Student: A phenylalanine, the second of two in a row, stands out in a loop of this target, a C1q domain-containing protein. How does an 80-residue minibinder fare against the site around it?

Target: CVFCRVVFTATTAESGAIGPFFNTNILFKTAITNVGQAYNPSTGIFTAPVNGIYYFSFFCHSGGSRFVDLKPMKNEEFIVGIYDHATIQDGADNAGNAAFVQLQQGDRVTVRLAANTHVWGYGSVTTFSGFLLS

Starting binder: GYVQVKIVFEFKSGEKETLWLQNYLEEGEEEEADLDVEFEDGKIVNVKINVEVKDGKAKATVKSDDPKIAKAVVESVELN

Tutor: That residue is the target's Phe22. The binder's second strand pairs with the target backbone from Ala17 to Phe22, while its third reaches toward His118 and Trp120. All structures and binding changes here are computed, with no measurement to confirm them.

Student: The binder's Glu31, on the third strand, rests against that phenylalanine. Does E31A improve predicted binding?

Tutor: No, it is predicted to bind worse, with no reliable pose. Alanine probably leaves too little side chain against the ring. The starting design stays.

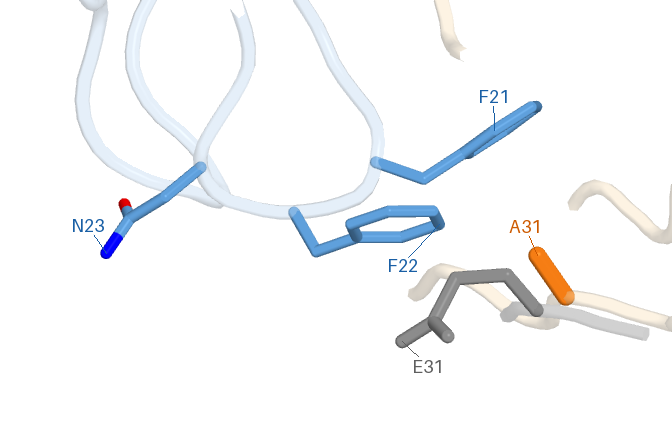
E31A near target Phe22, with old side chains gray, new ones orange and target residues blue. The close-ups each come from a single predicted structure, whose polar contacts are dashed; the text counts only contacts that most of the models share.

Student: Further along, binder Glu38 touches the target's Gly63, Arg66 and Trp120 and hydrogen-bonds to Ser65, while its backbone bonds to His118 and Trp120. Is E38F predicted to bind more strongly?

Tutor: No, it appears far weaker and has no trustworthy placement. A bulky ring with no hydrogen-bonding groups probably suits this polar spot poorly. The edit is dropped.

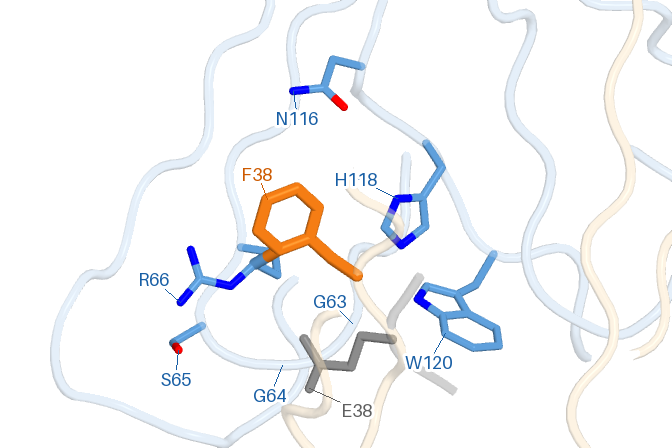
E38F with target Ser65, Arg66, His118 and Trp120.

Student: Binder Glu40, in the following loop, leans on target Tyr122. Is E40K likely to make the binder stickier?

Tutor: Yes, likely stickier, and it becomes the best design so far. Lys40 keeps that contact and adds a backbone hydrogen bond to Tyr122, which binder Glu17 now also packs against. A long, positively charged side chain may suit the aromatic surface better than an acid.

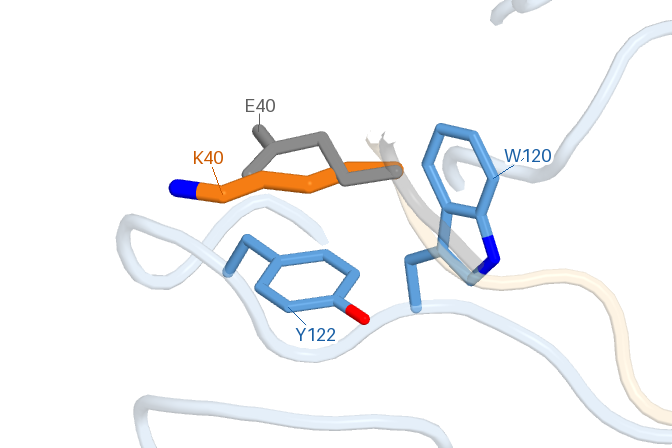
E40K beside target Trp120 and Tyr122.

Student: Binder Gln22, on the paired strand, touches target Phe21 and hydrogen-bonds to Thr24 and Asn25. Glu38 now has a salt bridge to target Arg66. Are Q22M and E38L together a predicted gain, loss or neutral?

Tutor: A large predicted loss, without a dependable pose, so neither stays. Both swap hydrogen-bonding side chains for greasy ones, and either could be responsible.

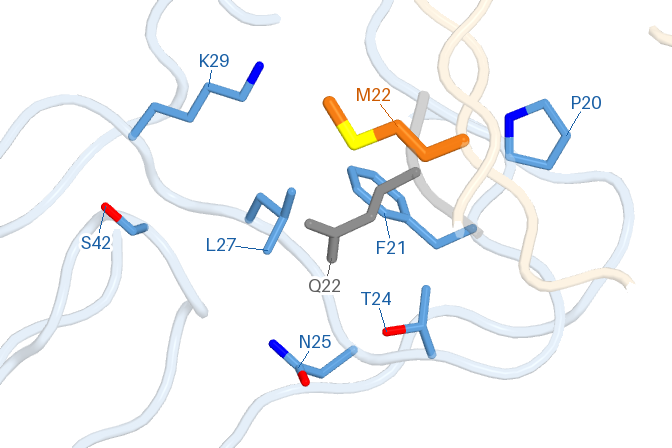
Q22M near target Phe21, Thr24 and Asn25.

Student: Binder Ala33, on the third strand, touches target Phe22. Does A33F help in the predictions?

Tutor: Yes, predicted binding goes up, making this the best design so far. Phe33 covers the target's Pro20 as well as Phe22, and binder Leu25 joins it against Phe22. The ring probably buries nonpolar surface that alanine cannot reach.

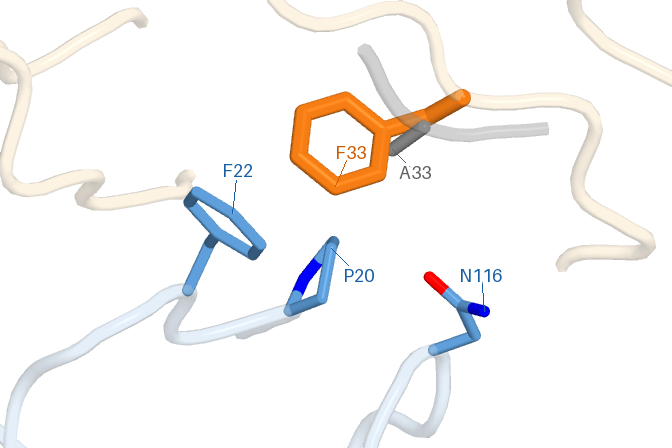
A33F with target Pro20, Phe22 and Asn116.

Student: On the paired strand, binder Leu19 sits against target Ala17. Is the L19Y candidate expected to bind more strongly?

Tutor: No, it appears much weaker and is set aside. No convincing pose emerges, so it is only a guess that tyrosine crowds the paired backbones.

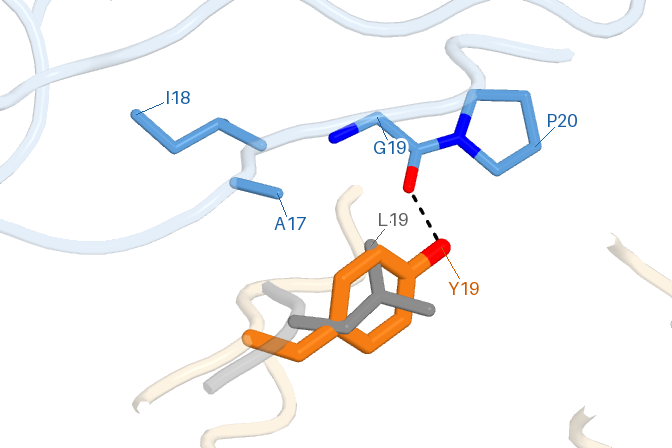
L19Y beside the target stretch from Ala17 to Pro20.

Student: The binder's Asn23, on the same strand, touches target Phe22. Is N23M likely to be stickier?

Tutor: No, likely less sticky, so asparagine stays. Methionine still touches Phe22, but binder Leu21 loses target Gly19, and a hydrogen bond to target Ser15 passes from binder Thr18 to Trp20. These shifts do not clearly explain the loss.

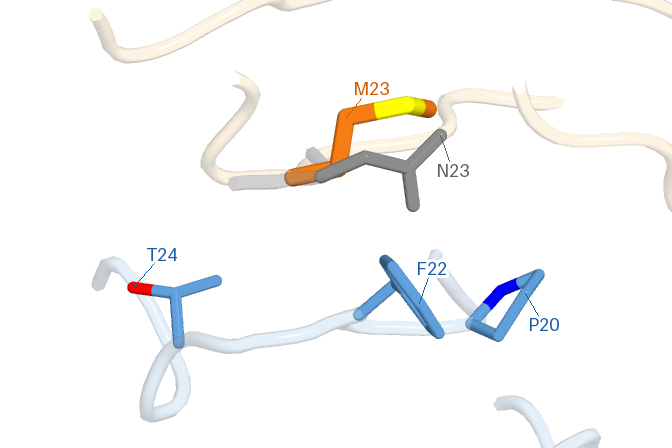
N23M near target Pro20, Phe22 and Thr24.

Student: Binder Leu21 lies on target Gly19 and Pro20, and Glu38 still touches target Gly63 and Trp120 and bonds to Ser65. How would you label the prediction for L21S with E38S?

Tutor: A predicted gain, and both enter the best design so far. Ser21 keeps leucine's partners. Ser38 retains the backbone bonds and adds side-chain hydrogen bonds to the target's His118, Trp120 and Gly63 backbone. Binder Asp34 also gains a backbone bond to target Asn116. A short hydroxyl side chain may fit more snugly at 38, though neither edit can be credited alone.

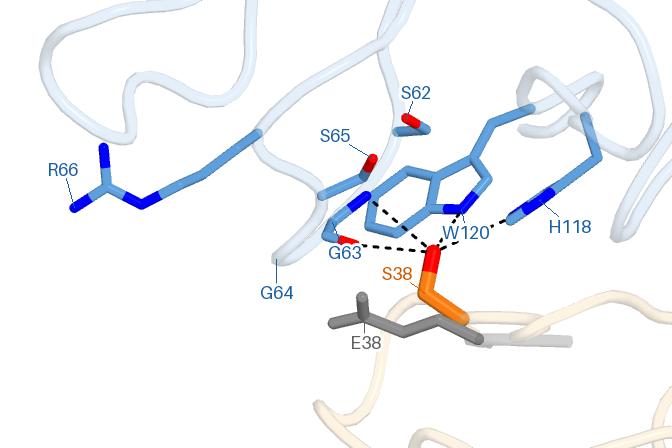
E38S among target Gly63, His118 and Trp120.

Student: Binder Asn23 now touches target Pro20 and Phe22 and bonds to the latter's backbone, while Ser38 holds those new bonds. Do N23D and S38E improve computed binding?

Tutor: No, it falls sharply, and both are discarded. Glu38 reaches target Ser65 and forms a salt bridge with Arg66, but serine's side-chain bonds vanish. Asp23 only touches Phe22, probably because it lacks asparagine's hydrogen-bond donor. Either loss could matter.

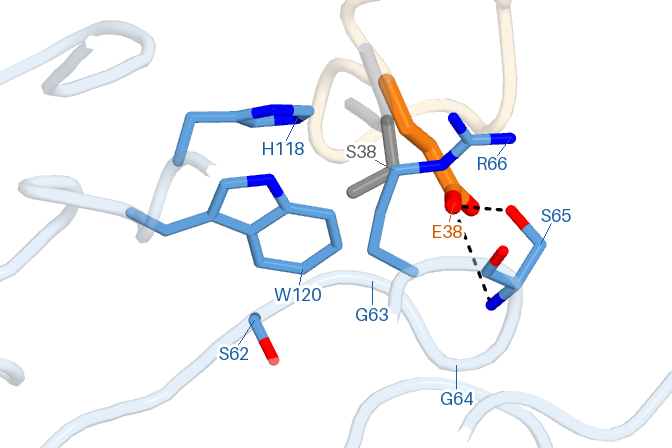
S38E with target Ser65, Arg66, His118 and Trp120.

Student: Binder Glu17, on the second strand, bonds to and packs against target Tyr122. Lys40 lies along Trp120 and Tyr122. Is E17N with K40S predicted to bind more strongly?

Tutor: No, it appears weaker, so neither is kept. Asn17 has no lasting contact, and Ser40 only grazes the two rings. Both replacements seem too short.

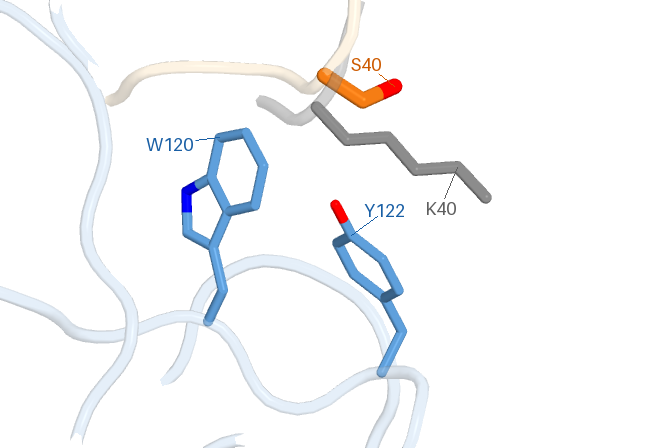
K40S beside target Trp120 and Tyr122.

Student: Binder Leu35, on the third strand, nestles against target Pro20, Asn116 and Thr117. Is L35E likely to add stickiness?

Tutor: No, the candidate is likely far less sticky, and leucine stays. Glu35 keeps Pro20 and Asn116 but loses Thr117, and binder Asp34's backbone bond disappears. Placing a charge in this sheltered spot is probably costly.

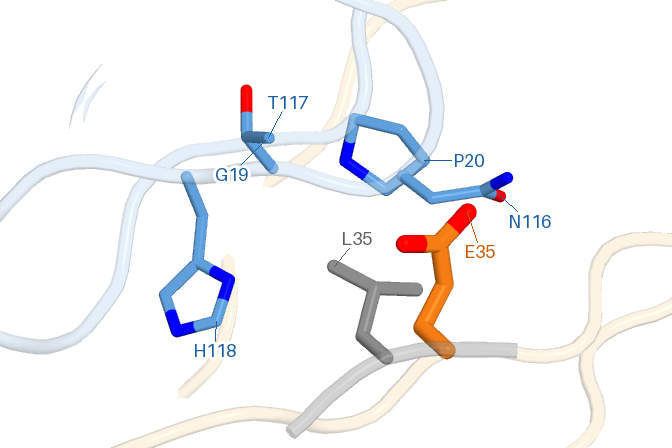
L35E with target Pro20, Asn116 and Thr117.

Student: The binder's Asn23 and Phe33 both touch target Pro20 and Phe22. Is N23W with F33W a predicted gain, loss or neutral?

Tutor: A predicted loss, so both are dropped. Trp23 keeps the packing but not the hydrogen bond to Phe22, and Trp33 trades Pro20 for target Ala115 and Asn116. Binder Asp34 and Leu35 each lose a contact, so the larger rings may be displacing the third strand.

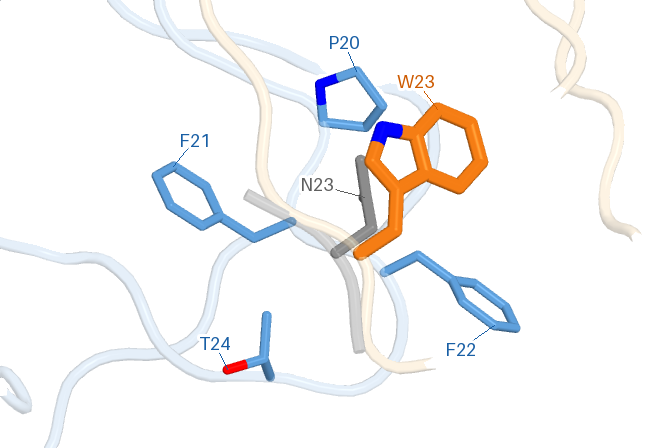
N23W near target Pro20 and Phe22.

Student: Next to the binder's Asn23, its Tyr24 pairs backbones with target Phe22 and touches the target's own Asn23. Do N23F and Y24S improve predicted binding?

Tutor: No, it is predicted to bind much worse, and neither stays. Ser24 keeps tyrosine's partners, while Phe23 touches Pro20 and Phe22 without asparagine's hydrogen bond. Binder Asp34's backbone bond goes too, but the contacts hardly account for so large a drop.

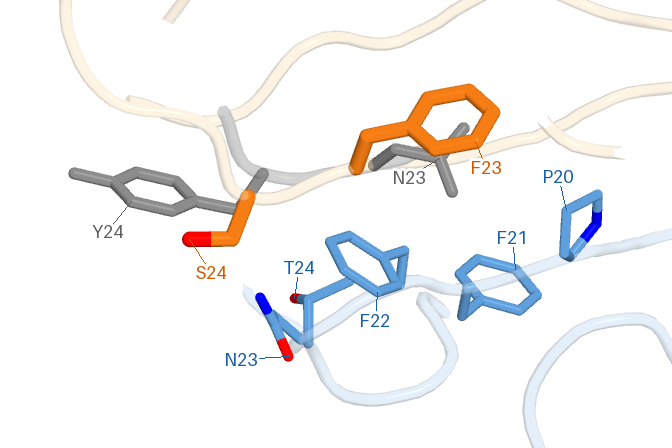
N23F and Y24S along target Pro20 to Thr24.

Student: Binder Trp20 touches target Glu14, Phe21 and Lys29 and pairs backbones with Ala17 and Gly19. Leu35 still meets target Pro20, Asn116 and Thr117. Is W20Y with L35S expected to bind more strongly?

Tutor: No, it appears far weaker and is discarded. Tyr20 keeps the pairing and Glu14, but exchanges Phe21 and Lys29 for Ile18. Ser35 bonds to the Asn116 backbone and loses leucine's packing. Both probably bury less nonpolar surface.

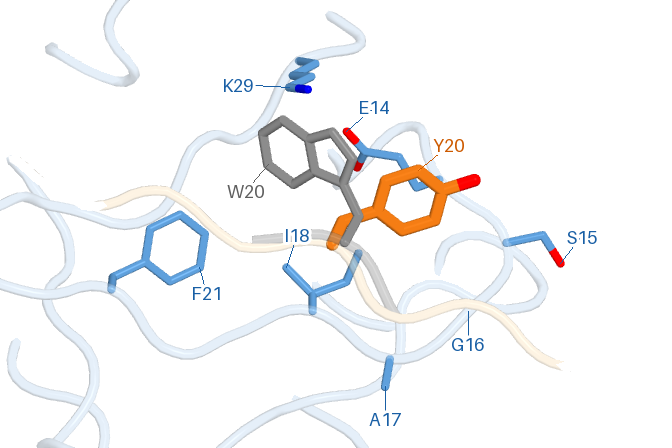
W20Y with target Glu14, Ile18, Phe21 and Lys29.

Student: With binder Leu35 on that patch and Ser38 bonded to target Gly63, His118 and Trp120, are L35Y and S38R likely to be stickier?

Tutor: No, likely much less sticky, with no credible pose, so neither is kept. Both add bulk, and arginine brings positive charge toward the target's Arg66, but the cause remains uncertain.

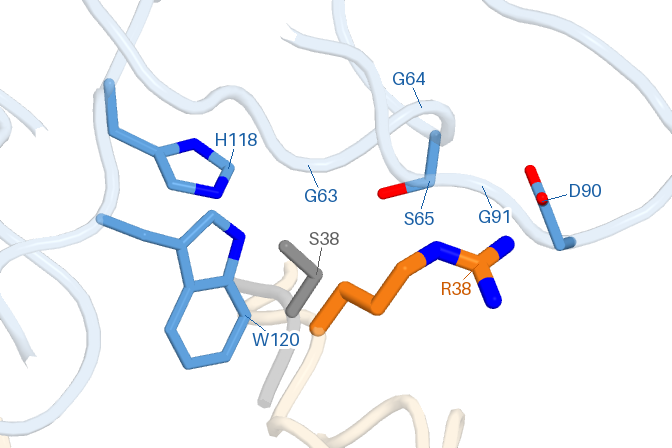
S38R near target Gly63, His118 and Trp120.

Student: Binder Lys6, on the first strand, just brushes target Glu14. Lys40 covers target Trp120 and Tyr122, with a backbone bond to the tyrosine. What is the predicted label for K6R with K40L?

Tutor: A large predicted loss, and both lysines stay. Arg6 gains a salt bridge to Glu14, but Leu40 touches only Trp120, and binder Glu17 stops packing on Tyr122. Letting go of the tyrosine may outweigh the new bridge, though the edits are not separated.

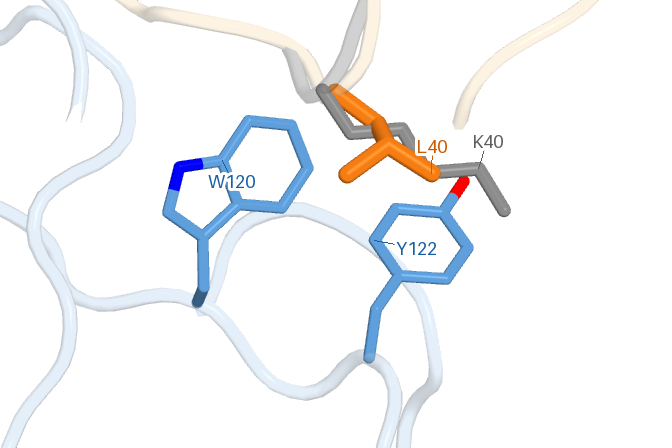
K40L beside target Trp120 and Tyr122.

Student: Binder Glu17 holds target Tyr122, and Phe33 covers target Pro20 and Phe22. Do E17T and F33L improve binding in the model?

Tutor: No, modelled binding is far worse, so both are dropped. Thr17 loses Tyr122 and only skims target Gly16 and Trp120. Leu33 keeps both partners, though perhaps less fully than a ring, and binder Asp34 and Leu35 each lose a contact.

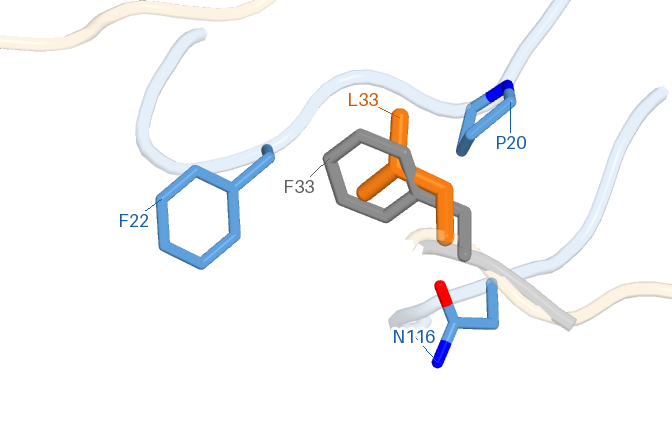
F33L with target Pro20, Phe22 and Asn116.

Student: Which design is best overall?

Tutor: The one carrying L21S, A33F, E38S and E40K. It is predicted to bind far better than the start, with a confidently modelled interface.

Final binder: GYVQVKIVFEFKSGEKETLWSQNYLEEGEEEEFDLDVSFKDGKIVNVKINVEVKDGKAKATVKSDDPKIAKAVVESVELN

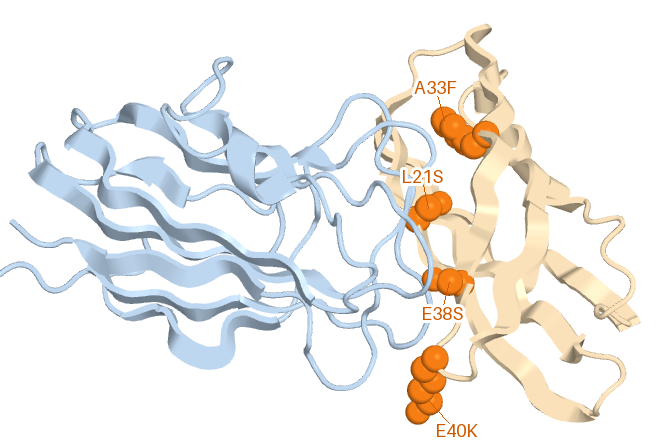
The final complex, with the target pale blue, the binder pale orange and changed side chains as orange spheres.

Student: What does this target want from a binder?

Tutor: The predictions favor a strand paired with the target's Ala17 to Phe22, and nonpolar cover over its Pro20 and Phe22. On the binder, that means phenylalanine at 33 and leucine at 35, with Glu31 and Asn23 alongside and Leu19 against target Ala17. They also favor a long lysine at 40 along target Trp120 and Tyr122.

Other preferences rest on paired edits and are less certain: small serines at 21 and 38, the latter bonding to target Gly63, His118 and Trp120, a broad tryptophan at 20, and a glutamate at 17 that reaches Tyr122.

The predictions argue against bulky rings at binder positions 19 and 38, an acid at 35, trimming 31 to alanine and, more tentatively, replacing Asn23 or shortening 17 and 40. A new salt bridge is no guarantee of better predicted binding when other contacts are lost with it.